Recognition of a branched-chain amino acid transporter ATP-binding protein by a minibinder

This site posed a problem of mixed chemistry. Exposed aromatic and aliphatic side chains lay among lysines, arginines and carboxylates, so a binder had to cover nonpolar surface while accommodating charges of both signs. The target was a branched-chain amino acid transport system ATP-binding protein from Bacteroidales, possibly a single domain of it. All structures and outcomes described here were computed, and none was measured.

Target sequence: MLEIKGIHKSFGDLQVLSGINLRLEKGLVYTLKGGNGSGKTTLINIISGFLAPTQGIVEFKGKKIIRFAPYRVNRLGIGRTFQDLRLATQMTVYENILLALEKKPFANPTPAQKKRVDEILEKVSLTEKKNELAGEISYGQQKLLTIGCCIANDADLLLIDEPVAGIDKDNLVKIITLVNQLKKEGKTILQIEHNNDYIQATSDRIIQMSEL

Starting binder sequence: ETEEERKKLKKMWKVADKYMLKVYKLAKDSKELFNKINEKFYILHNNPDISPEELEKKLDKTFKKYEKEYKKKQ

Computed backbone of the complex, before any changes:
Amino acid sequence: MLEIKGIHKSFGDLQVLSGINLRLEKGLVYTLKGGNGSGKTTLINIISGFLAPTQGIVEFKGKKIIRFAPYRVNRLGIGRTFQDLRLATQMTVYENILLALEKKPFANPTPAQKKRVDEILEKVSLTEKKNELAGEISYGQQKLLTIGCCIANDADLLLIDEPVAGIDKDNLVKIITLVNQLKKEGKTILQIEHNNDYIQATSDRIIQMSEL
Amino acid sequence: ETEEERKKLKKMWKVADKYMLKVYKLAKDSKELFNKINEKFYILHNNPDISPEELEKKLDKTFKKYEKEYKKKQ
């Protein structure tokens, strides 16, 4: 699925990554652990195309991706969520998912698109909230919506940054259920997390930055 | 991809590296600040129509906003 071969990253004299090798197998959940400043975010930035490595190669489904901008990497099937959510807060929950599904401004969704949005809403436990503004649902529900947008983009690999940081217990359970459902559907997940209950409930493999 | 597309992307990454170094120096003691700036930078870079020159202006403006706000709190 994803292969990282000999990745180095420096910003001038500041070395952040040194000789990172990593392979993600299809259909597994990987949790990336390490202390602050261990390079977790920089590694995600390289995988997603925001930053170029100083040395090394990233391959996704056999294709080298270190030559692609983030929007191109996203089109190849790598979806990314953020801790500081990037939802269209003045649009409804439904409209956020539809926008992600269309990848362009939409005037009239087709019946198939409407059905797909409803399916995604059910997966992320937001059916009852579909007509509410995305800025007016709870933080935990906004986290679920962000994952829903990645699903709408048809991502094969999801890069999820601290999905359960700062959320209540009910939404924690919903995110655990969602991640395990996505794994069962054959999605591959690389996530950053510190919550041990979440990690134990979702992770197939734990990756320590210090051991890379 | 074309030679021109590769040259544009290399310029975009050089700009991103320049400002990420500034972010690492500013936010070395604040994971929250680092993540906020990093996420805004990614979104700006993720615009397929943005030029390297436009990206640099927007990253500079964004960095200076957070630098000002963070230093006021110290």

The 74-residue binder met the site with two helices. The first ran from target R67 and F68 across to target F11, L14 and V16. The second passed target T41, F82 and P70, and both touched target F50. Every edit was made in the binder, and each variant was compared with the template, the best design up to that point.

1. M20S, K31Q and F41R together had a strongly negative predicted effect. No reliable binding mode emerged, so the new contacts were unknown. In the template, M20 of the first helix had covered target F11, F50 and L51, while F41 of the second also lay against target F50. Binder K31 had formed a salt bridge with target E162 and a hydrogen bond with target H194. Loss of nonpolar cover, loss of the ion pair or both could have been responsible.

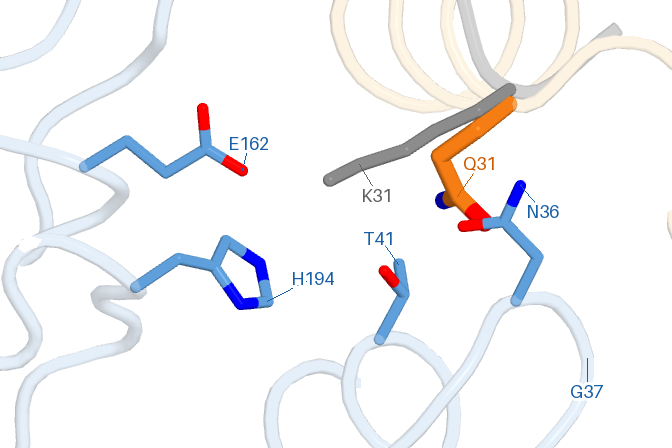
The K31Q edit near target N36, E162 and H194, with the old side chain in gray, the new one in orange and target residues in blue. Here and below, any dashes link polar atoms that lie close in one sampled model; the discussion ignores those that don't recur across predictions.

2. With Y24H and F41H, predicted affinity was much lower. Binder Y24 had rested on target F11, L14 and V16 and hydrogen-bonded to target T42. The shorter histidine reached only the first two. Binder H41 still met target F50, but imidazole is smaller and more polar than a phenyl ring, and probably made a poorer partner.

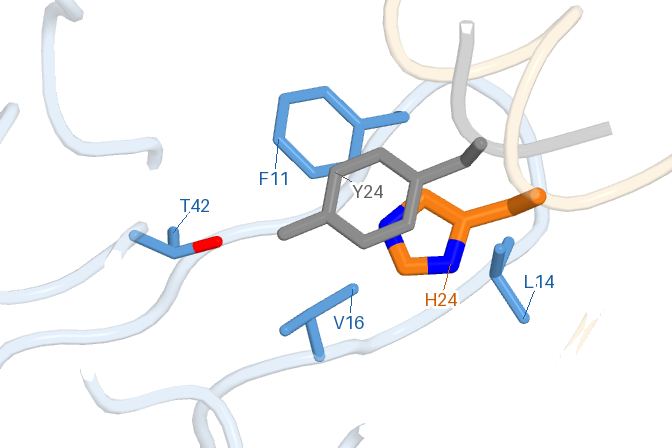
The Y24H edit beside target F11, L14, V16 and T42.

3. The pair F41W and Y42H also lowered predicted affinity sharply. Binder W41 stayed on target F50 and added a hydrogen bond to its backbone. Next along the helix, Y42 had spanned target F50, P70, R80 and F82. Histidine gave up target P70 and R80 while hydrogen-bonding to target N45 and R86, and the first helix lost some packing near target R67. The added hydrogen bonds apparently did not repay the lost packing.

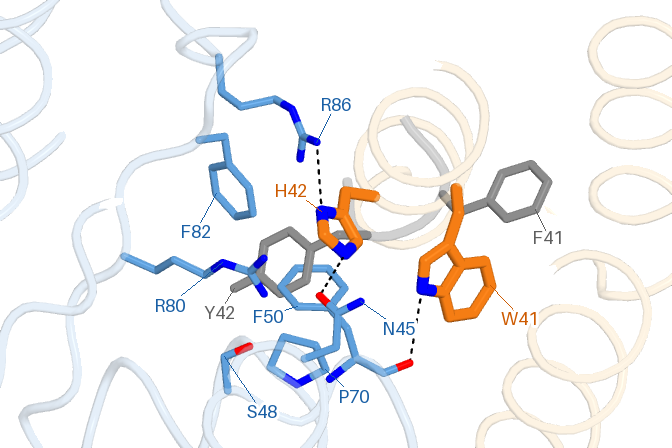
The Y42H and F41W edits among target N45, F50, P70, R80, F82 and R86.

4. For R6K with K40Q, the predicted effect was negative. Binder R6 had sat near target R67, and binder K40 near target R86, both pairings of like charge. K6 made no lasting contact and Q40 only grazed target R86. Easing these repulsions might have been expected to help, so the contacts did not explain the result.

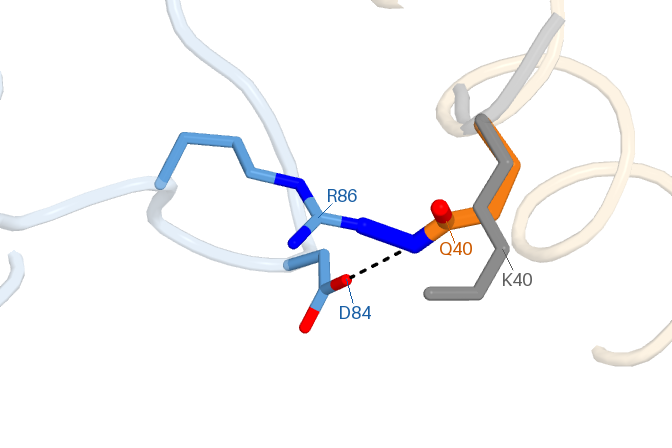
The K40Q edit near target D84 and R86.

5. R6E and H45M gave higher predicted affinity. Glutamate, early in the first helix, turned the like-charge pairing with target R67 into a salt bridge. Methionine, late in the second, kept the histidine's contacts with target F50 and P70 but offered them a flexible, nonpolar surface. Either could have supplied the gain, which came although binder A16 left target F50 and binder K31 lost its hydrogen bond to target H194. This variant became the template.

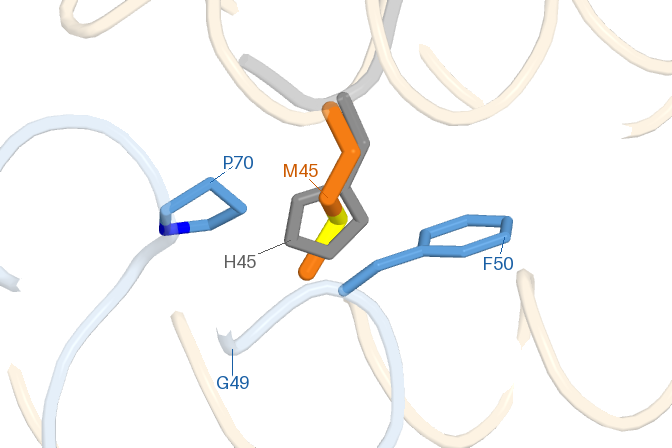
The H45M edit beside target G49, F50 and P70.

6. D29N with N35D left predicted affinity essentially unchanged. Binder position 29, in a loop, had no persistent target contact with either side chain. Binder N35 had hydrogen-bonded to target Q83, whereas aspartate lost that bond and lay near the like charge of target E162. The contacts did not show why this carried no clear cost. Neither edit was kept.

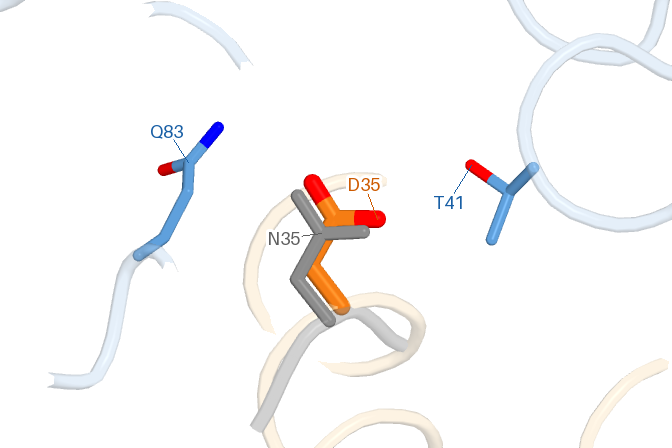
The N35D edit near target T41 and Q83.

7. Predicted affinity was far lower with L21K and Y24F. Binder L21 had touched target F11 and L14, but lysine held only F11. Binder F24 kept the tyrosine's nonpolar partners and reached target S38, yet had no hydroxyl to bond with target T42. Elsewhere, binder W13 lost its hydrogen bond to the backbone of target F50, and binder M20 slipped off that residue, suggesting a shift in how the first helix sat.

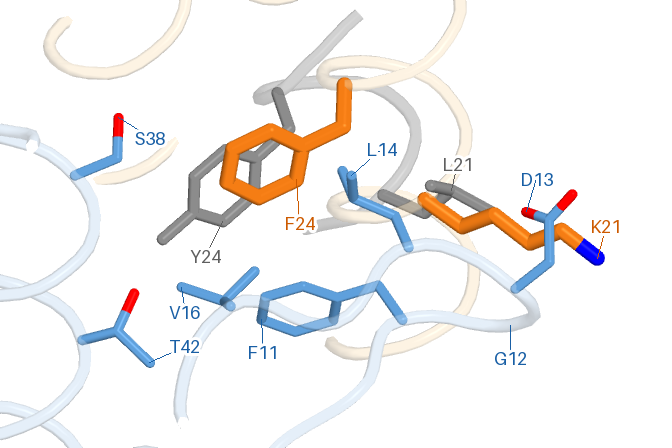
The Y24F and L21K edits beside target F11, L14, V16, S38 and T42.

8. The combination of W13H, L21K and Y24F had a roughly neutral predicted effect. Binder W13 had lain against target L51, A52, I66 and R67 and hydrogen-bonded to the backbone of target G49 and F50. Histidine retained only target G49, L51 and A52. Since this variant differed from the previous one solely by W13H, that edit offset a large predicted loss in this setting. The smaller ring may have let the helix settle, as binder M20 held target F50 and binder A16 returned to it. The template stayed the same.

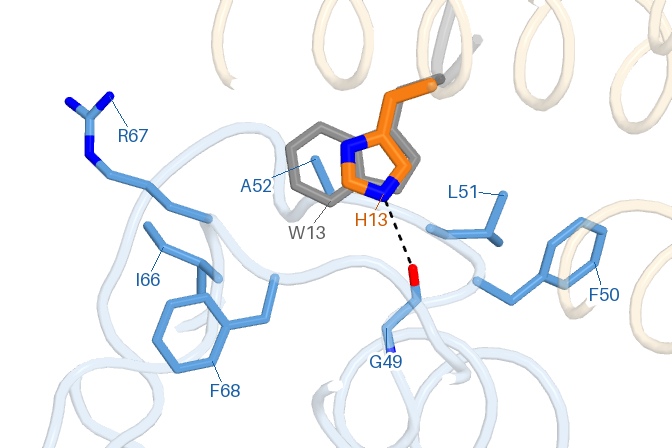
The W13H edit among target G49, F50, L51, A52, I66 and R67.

9. M20T, Y24H and Y42G reduced predicted affinity greatly. Of the three target partners of binder M20, threonine reached only F11. Binder H24 kept only target L14, and G42, lacking a side chain, scarcely met target F50 and F82. Three large side chains had shrunk at once, probably leaving much of the nonpolar surface uncovered.

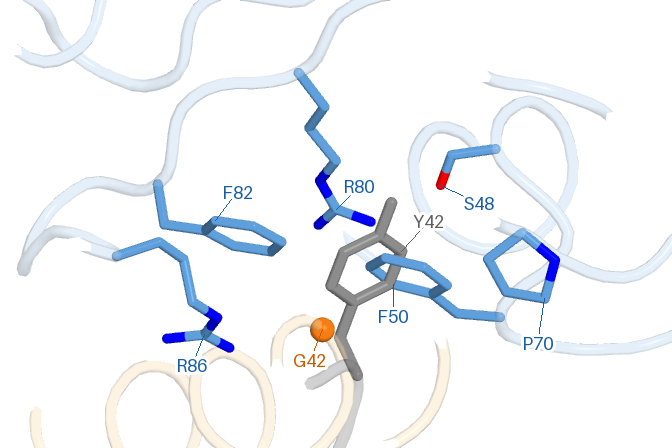
The Y42G edit facing target F50, P70, R80 and F82.

10. The predicted effect of L9V, Y24P and Y42F was severely negative, and the complex could not be modelled with confidence. Binder L9 had packed against target R67, F68 and A69, which the shorter valine might have struggled to reach. Proline removed the ring and hydroxyl of binder Y24 and was liable to distort the first helix. Little could be inferred about Y42F in such company.

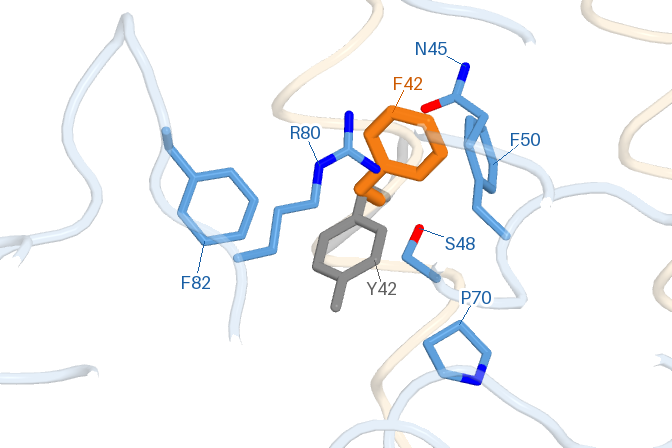
The Y42F edit, laid onto the earlier design's pose, near target F50, P70, R80 and F82.

11. L9A, K31P and Y42F produced a steep fall in predicted affinity. Binder A9 only brushed target R67, and P31 forfeited the salt bridge with target E162. Binder F42 kept target F50 and F82 and gained target N45, but left target P70 and R80. Binder M20 also lost target F50 and L51. With contacts weakened on both helices, no single edit could be blamed.

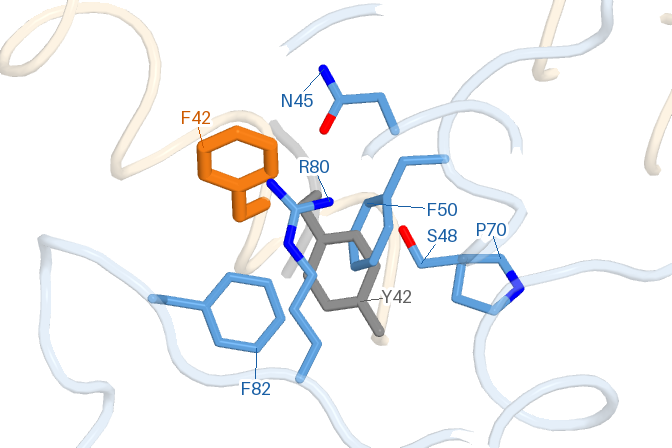
The Y42F edit among target N45, F50, P70, R80 and F82.

12. With W13H, E39S and K40E, predicted affinity was higher. Binder H13 again held target G49, L51 and A52, and binder A16 regained target F50, although M20 left target L51. Binder E39 had hydrogen-bonded to the backbone of target Q83 and D84, at the price of bringing its charge near the D84 carboxylate. Neutral serine kept a hydrogen bond to target D84 and contact with target F82 without that repulsion. Binder E40 removed the like-charge pairing with target R86 but formed no salt bridge. Charge relief may have contributed, though variant 4 showed that it did not guarantee a gain. All three edits entered the template.

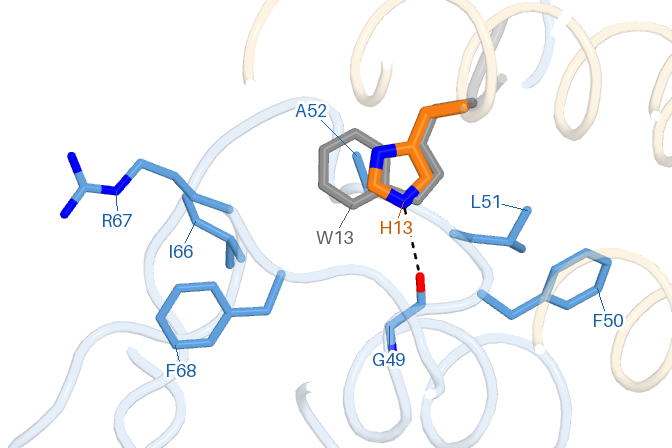
The W13H edit beside target G49, F50, L51 and A52.

13. A16F, M20Q and F41I had a large negative predicted effect, with no dependable placement of the binder. All three original side chains had touched target F50. Phenylalanine may have crowded the space that alanine filled, glutamine brought an amide to a nonpolar patch, and isoleucine replaced a flat ring with a branched chain.

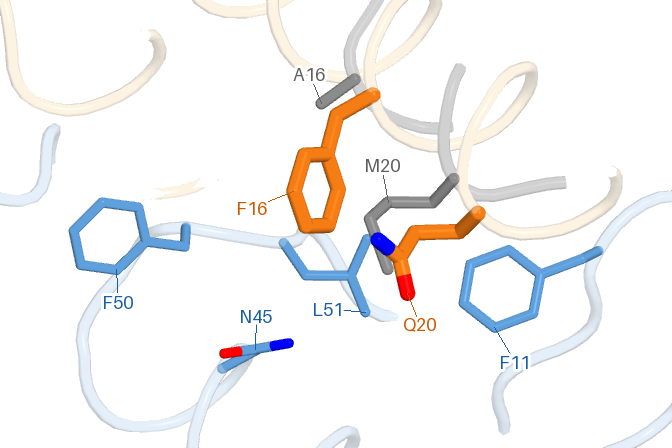
The M20Q and A16F edits near target F11, F50 and L51.

14. Predicted affinity was lower for L21K, Y24F and I43E. As before, binder K21 lost target L14 and F24 lost the hydrogen bond to target T42. Binder I43 had packed against target R86, which glutamate hardly touched despite its opposite charge. Because the first two edits had been tolerated alongside H13 in variant 8, I43E was a plausible cause, although the template had also changed.

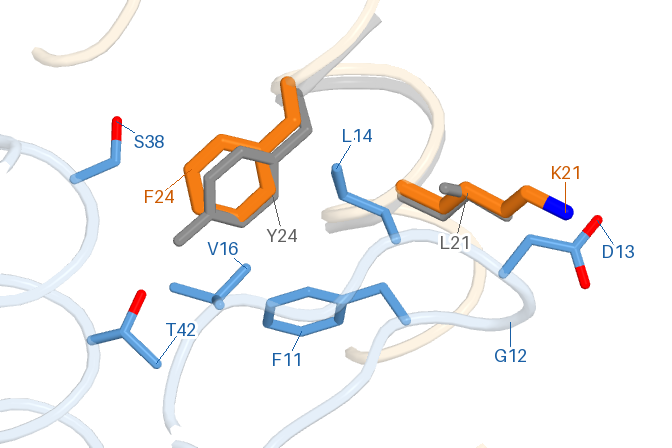
The Y24F and L21K edits near target F11, L14, V16 and T42.

15. L21K, Y42F and I43E made predicted affinity much lower. Binder K21 traded target L14 for a salt bridge with target D13, and E43 again made little contact with target R86. Binder F42 once more gained target N45 and lost target P70, while binder A16 and M20 both left target F50. This variant differed from the last only in which tyrosine became phenylalanine, suggesting that the hydroxyl mattered more at binder position 42 than at 24, although no hydrogen bond had been seen for Y42.

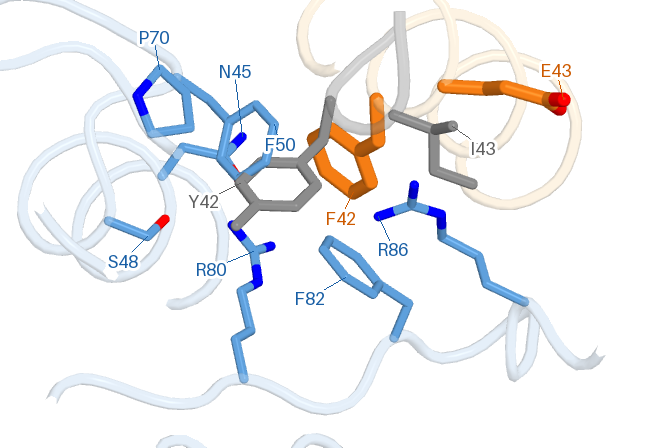
The Y42F and I43E edits among target N45, F50, P70, F82 and R86.

The best design was variant 12, carrying R6E, W13H, E39S, K40E and H45M. Its predicted affinity was higher than that of the starting binder, and its interface was modelled with confidence.

Final binder sequence: ETEEEEKKLKKMHKVADKYMLKVYKLAKDSKELFNKINSEFYILMNNPDISPEELEKKLDKTFKKYEKEYKKKQ

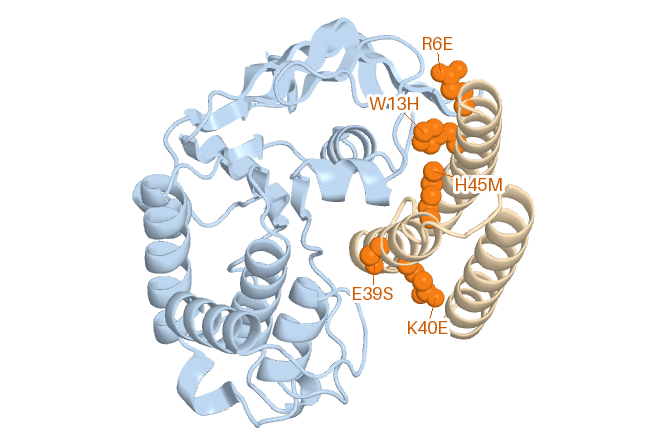
The whole final complex, with the target in pale blue, the binder in pale orange and side chains that differ from the start as orange spheres.

The predictions favored nonpolar cover around target F50, supplied by binder M20, F41, Y42 and M45, with a small residue at 16. Every variant altering binder position 20, 41 or 42 fared much worse, although always with other edits present. They also favored leucine at binder position 9 against target R67 to A69, L21 and Y24 over target F11 and L14, and I43 against target R86. Histidine sufficed at binder position 13.

Among the polar positions, the predictions favored an acid at binder position 6 facing target R67, lysine at 31 facing target E162, a small neutral hydrogen-bonding residue at 39 beside target D84, and glutamate at 40. They argued against shortened or polar side chains over the nonpolar patches, prolines in the helices, and giving up packing for a new hydrogen bond or ion pair.